# A nanobody against the small subunit of 3-phenylpropionate/cinnamic acid dioxygenase

The starting design was a 123-residue nanobody that sat with its CDR3 against the strands of the 3-phenylpropionate/cinnamic acid dioxygenase small subunit from Actinomycetes, and its CDR2 and framework against a nearby loop. All structures and outcomes here were computed by structure prediction, and none has been tested experimentally.

Target sequence: MPLSTADRLAIHELISLHGHLADDRRHDDLAELLTEDAAYDVSDFGLGTVRGLPALTDLFRTAPGDQPRGHHVTNVIVTEEPGLDDVARVRSKGIAVMADGRADTVGYDDEVVRTPAGWRIRRRKVVARS

Starting nanobody: QVQLQESGGGLVQAGGSLRLSCAASERTSSIKTVGWFRQAPGREREFLAQIRLSDGKGYYAESVKDRTTISRDNAKNTVYLEMNNLNADDTGIYFCAASKAGIAIFRAQYDYWGQGTQVTVSS

In silico complex, binder last:
């Protein structure tokens, strides 16, 4: 069954939630974004893959205070997974804005899944840009 | 003001190795991470490795981790990059950079940059 318009909107809001959680330093609320078994592939940055909500929460909590001032997600493309109506792929760009105005960008390649509580990210690859 | 100076670049034969140094003008407790990047001709700067200064733990880009070692000598305020089995694709300008972050994901998190050192790999 194809993704409904409501599903696509919910997925767009889910992807946007990441920036709000990061900027508001809501480390204990990652269950609103991620599945319990979520995996972040940050190997392009030398960090390997961080697995599970406890480890991801700890990573976000222990990040140094010199984090980007603003996290923004743009260029969101939602693609259906053939034969699966509870799974979708999302490609987007992350933009980090530092307090002094410098900016940088990464790519996000996501797998999102439908749960009883709504859509959640199960896998995210953070893709380094040249 | 921290100033970084790379050294150890030059001409290297394919299959050979490089050892680059990144010397800091002074030690500061606010700098927590040093990273190495390279810029091949016509390309953007590419992350290679970073080292957390507090414990010396290295983190490596997947594309180079099998042949790359990052290390530090705290007494000399110096960070080193060693890379083996070089090929022509390794030619470029190598930069070190310092960050106040304990782990830097975004390039913008690196506050201080060296001038770069050229590495050229010949056949």
């Amino acid at each position: 069954m194809p993704l409904s318009t409501a599903d696509r909107l919910a997925i767009h809001e889910l992807i946007s939630l990441h920036g709000h959680l990061a900027d508001d330093r809501r480390h204990d609320d990652l269950a609103e974004l991620l599945t319990e078994d979520a995996a972040y592939d940050v190997s392009d940055f030398g960090l390997g893959t961080v697995r599970g909500l406890p480890a991801l929460t700890d990573l976000f909590r222990t990040a140094p205070g010199d984090q980007p001032r603003g996290h923004h997600v743009t260029n969101v493309i939602v693609t259906e997974e053939p034969g699966l109506d509870d799974v979708a792929r999302v490609r987007s760009k992350g933009i980090a804005v530092m307090a002094d105005g410098r900016a940088d960008t990464v790519g996000y390649d996501d797998e999102v899944v439908r749960t009883p509580a709504g859509w959640r990210i199960r896998r995210r690859k953070v893709v380094a840009r040249s | 003001q921290v100033q970084l100076q790379e050294s150890g670049g030059g001409l290297v034969q394919a299959g050979g190795s490089l050892r680059l140094s990144c010397a800091a003008s002074e030690r500061t407790s606010s700098i927590k991470t040093v990273g190495w990047f390279r810029q091949a001709p016509g390309r953007e700067r590419e992350f290679l490795a970073q080292i957390r200064l507090s414990d010396g733990k290295g983190y490596y880009a997947e594309s180079v981790k099998d042949r790359t070692t990052i290390s530090r000598d705290n007494a000399k305020n110096t960070v080193y990059l060693e890379m083996n089995n070089l090929n022509a694709d390794d030619t470029g300008i190598y930069f070190c950079a310092a960050s106040k972050a304990g782990i830097a994901i975004f390039r913008a998190q690196y506050d201080y940059w060296g001038q770069g050192t050229q590495v050229t790999v010949s056949s």

Numbering runs sequentially along each chain and follows no antibody scheme. In CDR3, F106 lay against target P68, A96, D104 and V106, while R107, A108 and Y110 made backbone hydrogen bonds to the target strand carrying R102 and D104. Binder A108 and Q109 rested on target M98, and D111 formed a salt bridge with target R102. The target's F45–L47 loop was met by binder F47, Q50, Y59, I103 and I105.

Each candidate was made from the best design so far, the template, and compared with it. Substitutions always refer to the nanobody.

## CDR1, CDR2 and the target's loops

The first candidate carried K32Y, at a CDR1 lysine that had no steady contact with the target. It was a better predicted binder and became the template. The tyrosine lay against target P64 and G65, and binder K100 gained a main-chain hydrogen bond with the backbone of target D66. Proline and glycine offer a ring an exposed, uncharged surface, which probably explains the gain.

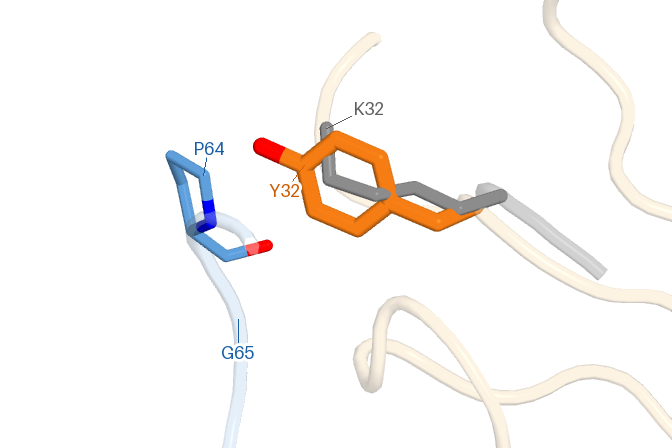
K32Y beside target P64 and G65, with the old side chain in gray, the new one in orange and target residues in blue. These views use one predicted model apiece and draw its polar contacts as dashes; the text follows the consensus of the predictions, so the two can differ.

Y32L+Y59F exchanged that new tyrosine for leucine and removed the hydroxyl from Y59, the CDR2 ring lying on target G46 and L47. Predicted binding was stronger, and both substitutions were carried forward. L32 kept the contact with target P64 but not G65, while F59 kept both its partners. Less polar side chains may suit these nonpolar patches, although the two contributions could not be separated.

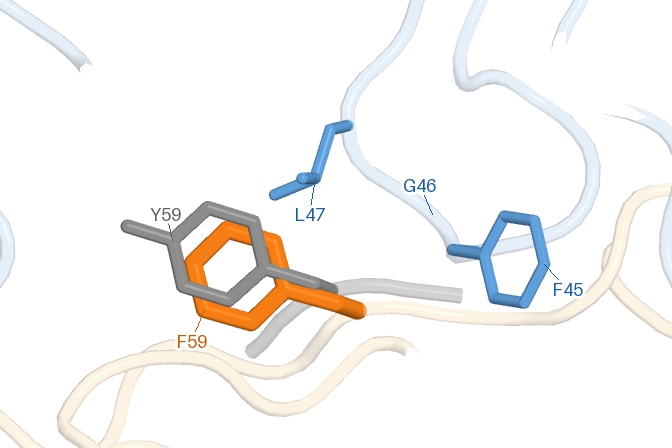
Y59F beside target F45, G46 and L47.

## CDR3 and the target's strands

K100P+A101G+G102P+R107I altered two parts of CDR3. K100 and G102 had bonded through their backbones to target D66 and P64, A101 had brushed the same loop, and R107 had a salt bridge with target D104. The candidate was a far poorer predicted binder and could not be placed reliably on the target. Proline restricts the backbone and has no amide hydrogen, and isoleucine cannot form a salt bridge, so several causes were plausible.

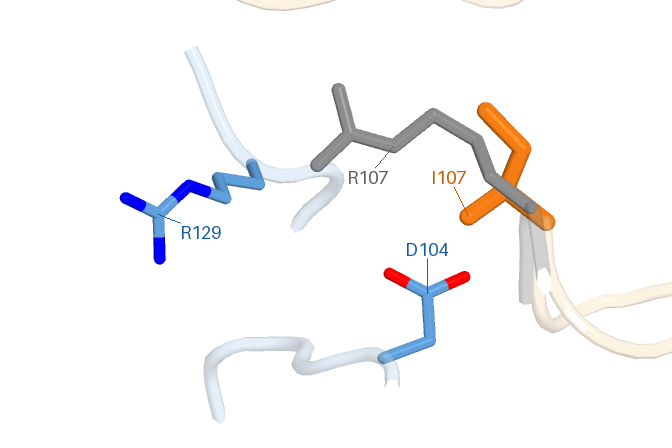
R107I with target D104 and R129.

In L32V+F106Y, the leucine on target P64 was shortened, and a hydroxyl was added to the ring on target P68, A96, D104 and V106. The pair was computed to be unfavorable. Y106 kept the same neighbors, but V32 no longer held the target, and the backbone bond from binder K100 to target D66 disappeared. A looser grip on that loop may have been the cost, though the hydroxyl could also have contributed.

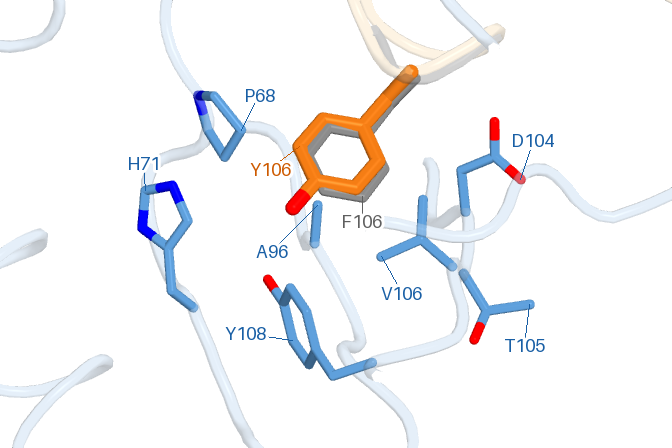
F106Y among target P68, A96, D104 and V106.

L32K+R107N put lysine back in place of the leucine on target P64 and replaced the arginine paired with target D104. Predicted binding was much weaker. K32 found no steady partner, and N107 kept the backbone hydrogen bond to target D104 but lost the salt bridge and packing. Removing a positive charge near target R129 apparently did not make up for these losses.

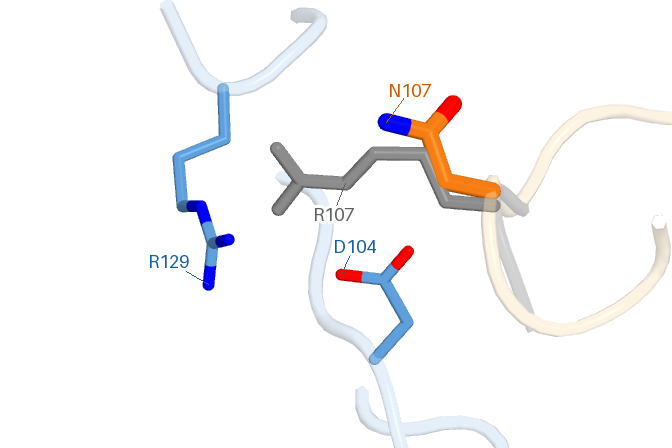
R107N with target D104 and R129.

F106I, on its own, put a branched aliphatic side chain where the ring had covered target P68, A96, D104 and V106. It was predicted to diminish binding sharply, and no dependable pose emerged. Hydrophobicity alone was evidently insufficient here. Isoleucine branches right beside the backbone and may have fitted poorly against the strands.

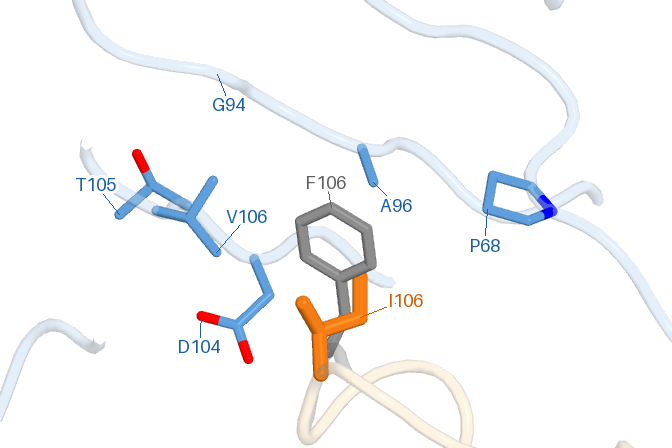
F106I among target P68, A96, D104 and V106.

Q50L+A101G+G102V+F106W enlarged the same ring and replaced the glycine bonded to target P64, along with residues that had grazed target F45 (Q50) and the P64–Q67 loop (A101). This was a much poorer predicted binder, with no well-defined position on the target. Tryptophan may have been too large, or valine may have strained the backbone at 102, but neither was tested alone.

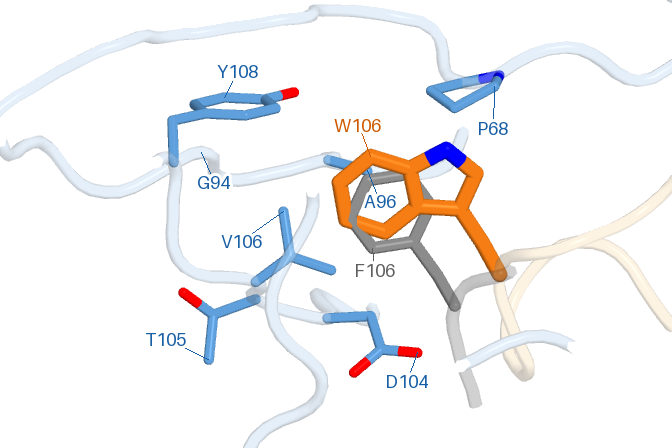
F106W among target P68, A96, D104 and V106.

F106N+R107S+Y110L+D111N rewrote much of the segment facing the strands. F106 had covered the patch around target A96, R107 had paired with target D104, and Y110 and D111 had both held target R102. The set was computed to be strongly unfavorable, and the arrangement of the complex became uncertain. Giving up the ring and both charged partners at once may have been too much, but no single substitution could be blamed.

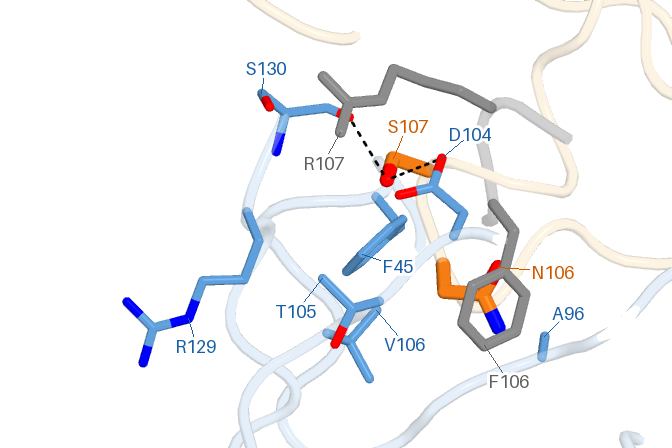
F106N+R107S with target A96, D104, V106 and R129.

## Around target L47

F59W+A101G enlarged the ring on target G46 and L47 and removed the methyl group of an alanine that had skimmed the target's P64–Q67 loop. Predicted binding was far weaker, with no trustworthy pose to inspect. The indole may have crowded the target, or the extra glycine may have loosened CDR3. Every candidate containing A101G had fared badly, always alongside other substitutions.

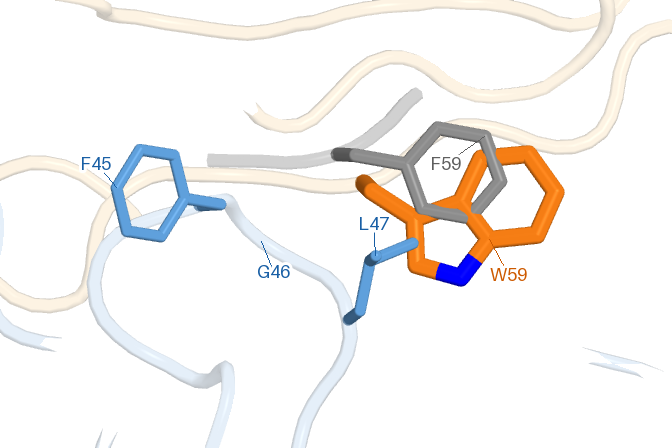
F59W beside target F45, G46 and L47.

L32V+F59Y+I103L+R107N touched several patches: L32 had rested on target P64, F59 and I103 had shared target L47, and R107 had paired with target D104. The combination was predicted to diminish binding greatly and gave no reliable placement. Tyrosine at 59 had been compatible with the starting pose, so suspicion fell more on L32V and R107N, each of which had shed contacts in an earlier candidate.

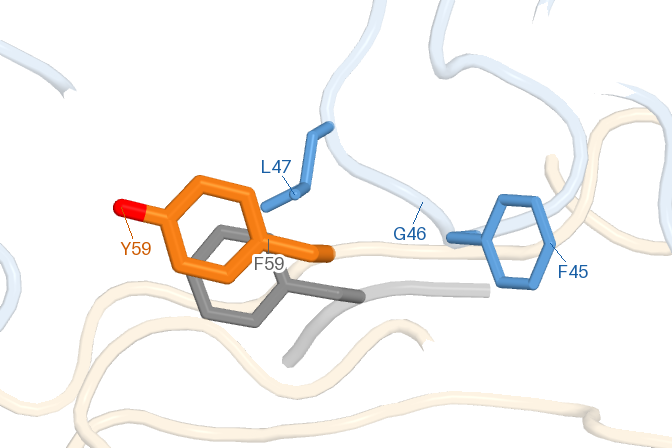
F59Y beside target F45, G46 and L47.

I103L was then made alone, moving the branch point of a side chain that lay on target L47. Predicted binding was essentially unchanged, and the template kept its isoleucine. Leucine reached the same target residue, suggesting that this position tolerated different aliphatic shapes and had not by itself sunk the previous candidate.

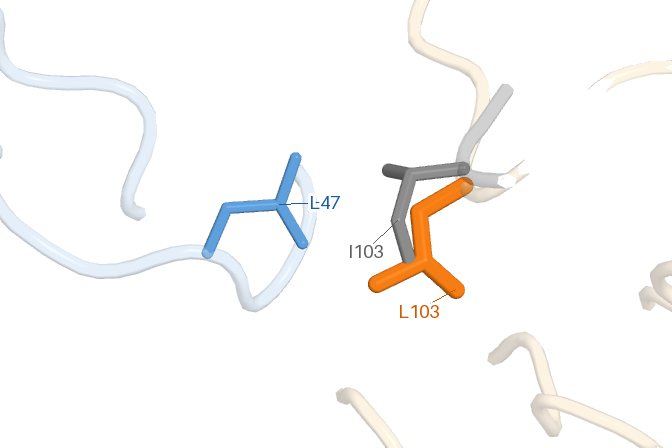
I103L beside target L47.

F59V replaced the ring over target G46 and L47 with a short, branched side chain. The result was a far poorer predicted binder whose pose could not be established. Glycine leaves the target backbone exposed for a flat ring to lie on, and valine probably could not span that surface as phenylalanine and tyrosine had.

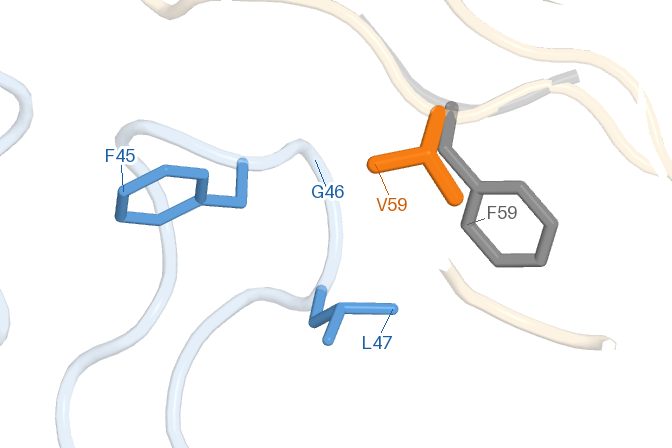
F59V laid onto the earlier design's pose, with target F45, G46 and L47.

## CDR3 from the P64 loop to the strands

L32Y+G102Y put tyrosines at two positions facing target P64, where L32 had packed and G102 had made a backbone hydrogen bond. This was computed to be highly unfavorable, and the nanobody had no convincing placement. Because Y32 had been accommodated earlier, G102Y was the likelier cause. A bulky ring there may have collided with the loop or with the other tyrosine.

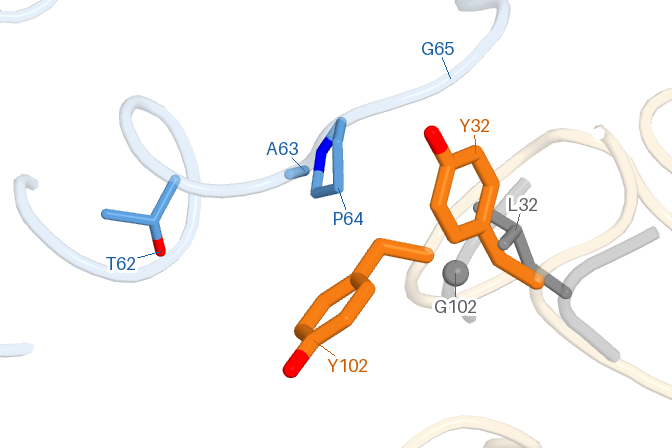
L32Y+G102Y beside target T62, A63, P64 and G65.

Q109E turned the amide resting on target M98 into a carboxylate of nearly the same shape. Predicted binding was weaker. E109 still touched target M98 and also reached P68, while binder F106 lost its own contact with that proline. A negative charge was probably costly on this nonpolar patch, with the target's acidic D66 in the adjoining loop.

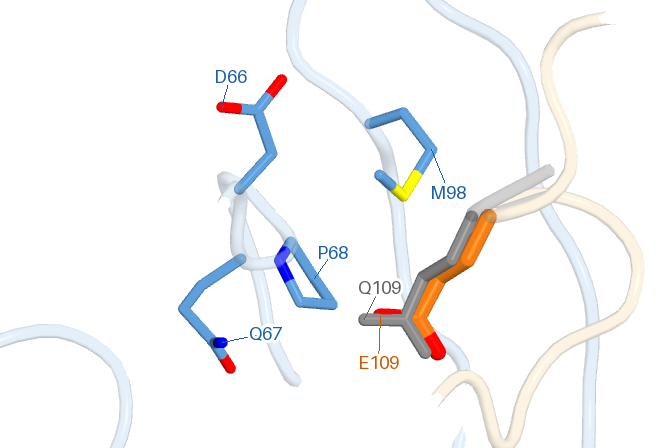
Q109E with target D66, Q67, P68 and M98.

T28S+I103V+A104P+F106N changed two residues without steady target contacts, T28 and A104, together with the isoleucine on target L47 and the ring on target P68, A96, D104 and V106. The set was predicted to boost binding and became the template. N106 still lay against target A96, D104 and V106 and added a hydrogen bond to the backbone of D104, while binder R107 lost its backbone bond to that residue. V103 and P104 made only glancing contacts around target L47, and S28 made no steady one.

F106N had earlier appeared in a far poorer predicted binder, so context mattered. Here R107, Y110 and D111 were retained, and the proline may have stiffened CDR3 in a shape that presented the asparagine to the strand. None of the four substitutions could be credited alone.

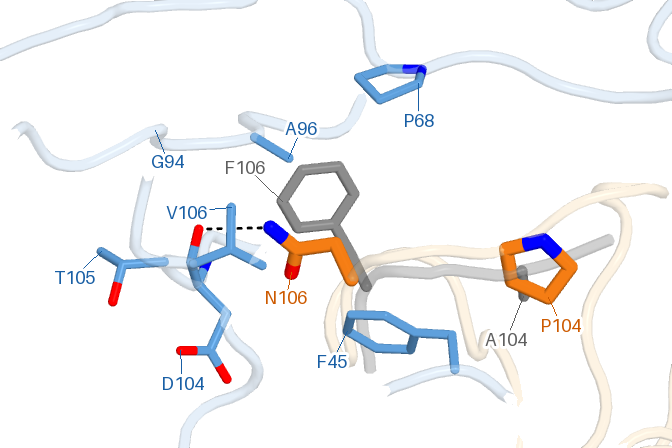
F106N+A104P with target F45, P68, A96, D104 and V106.

G102E+D111N added an acid at the glycine bonded to target P64 and neutralized the aspartate paired with target R102. The candidate was a poorer predicted binder than the new template. E102 kept the backbone bond and leaned on target P64, but N111 only brushed target D66 and R102. Binder N106 and A108 also lost their packing against target V106 and M98, respectively. A side chain at 102 may have shifted CDR3 on the strands, although D111N could have played a part.

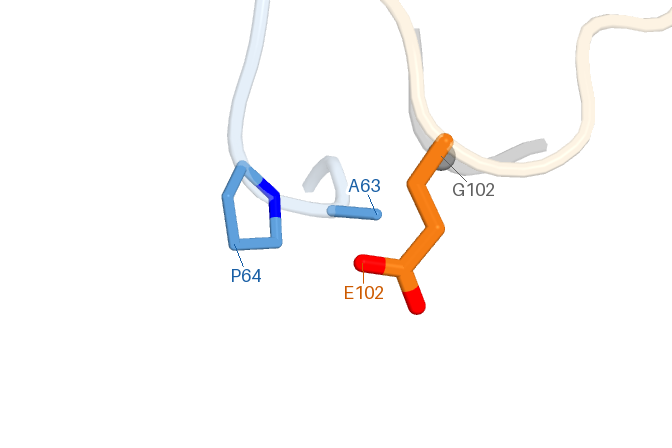
G102E beside target A63 and P64.

V103Q put a longer, polar side chain where valine had lightly touched target L47, L59, A63 and P64. Predicted binding fell steeply. The glutamine still grazed target L47, L59 and A63, and binder N106 lost contact with target V106. These modest changes hardly explained so large an effect, but an amide may have been costly to desolvate among nonpolar neighbors.

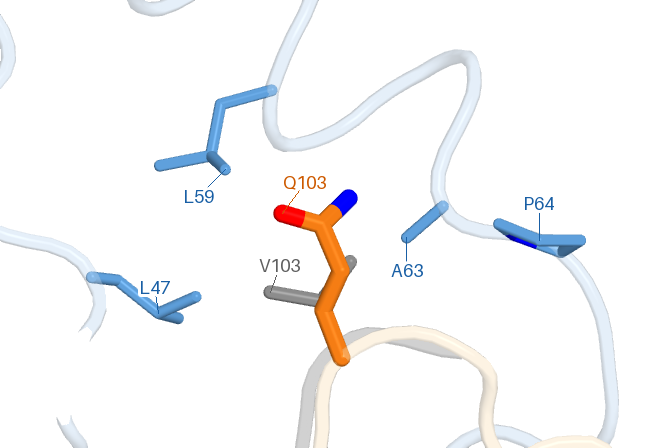
V103Q among target L47, L59, A63 and P64.

D111A removed the carboxylate that formed the salt bridge with target R102. The substitution was computed to be favorable and was kept. A111 only just reached that arginine and no new interaction appeared, so the contacts did not explain the gain. The salt bridge may have been worth little, given the cost of desolvation and the nearness of target D66 in earlier templates. This also made lost charge a less likely explanation for the G102E+D111N result.

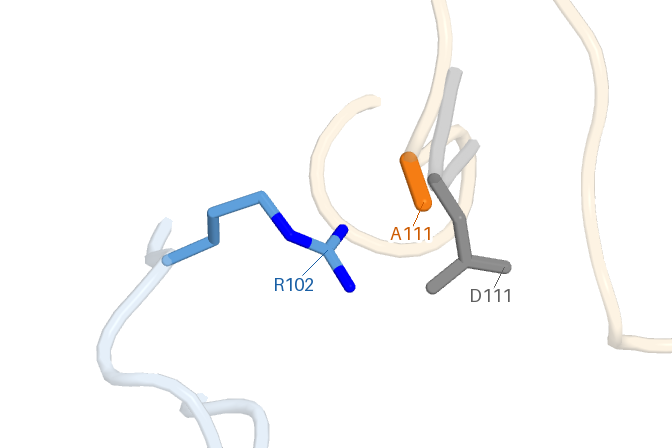
D111A beside target R102.

## The whole interface

The D111A candidate was the best design overall and a far better predicted binder than the starting nanobody. It carried T28S+K32L+Y59F+I103V+A104P+F106N+D111A, and its interface was modelled with confidence.

Final nanobody: QVQLQESGGGLVQAGGSLRLSCAASERSSSILTVGWFRQAPGREREFLAQIRLSDGKGFYAESVKDRTTISRDNAKNTVYLEMNNLNADDTGIYFCAASKAGVPINRAQYAYWGQGTQVTVSS

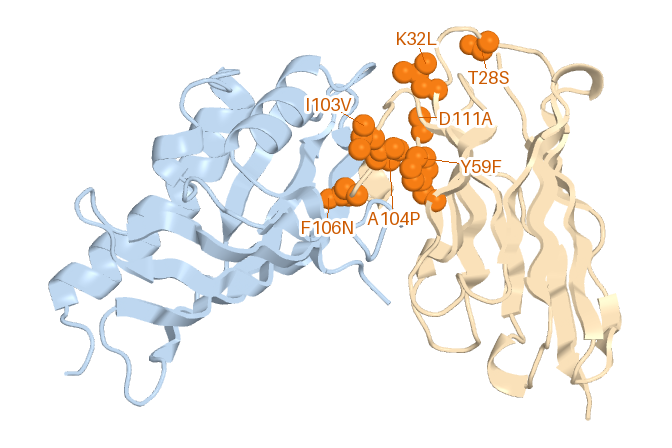
The final complex, with the target in pale blue, the nanobody in pale orange and side chains that differ from the start as orange spheres.

The predictions favored a binder that held both target loops while laying CDR3 along the strands. On the target's F45–L47 loop, that meant a single aromatic ring at binder position 59, supported by binder F47, Q50 and I105 around target F45. On the target's P64 loop, it meant leucine or tyrosine at binder position 32, with backbone hydrogen bonds from K100 and G102. Between the loops, binder position 103 was best kept aliphatic.

On the strands, the favored designs kept binder R107 paired with target D104, A108 bonded to target R102, and a neutral Q109 on target M98. Binder position 106 accepted phenylalanine or, in the company of V103 and P104, a hydrogen-bonding asparagine. At 111, alanine was preferred to the salt-bridging aspartate.

The clearest things to avoid, each predicted to weaken binding on its own, were valine at binder position 59, glutamine at 103, isoleucine at 106 and glutamate at 109. Replacing binder A101, G102 or R107 was also consistently disfavored, though only ever tested together with other substitutions.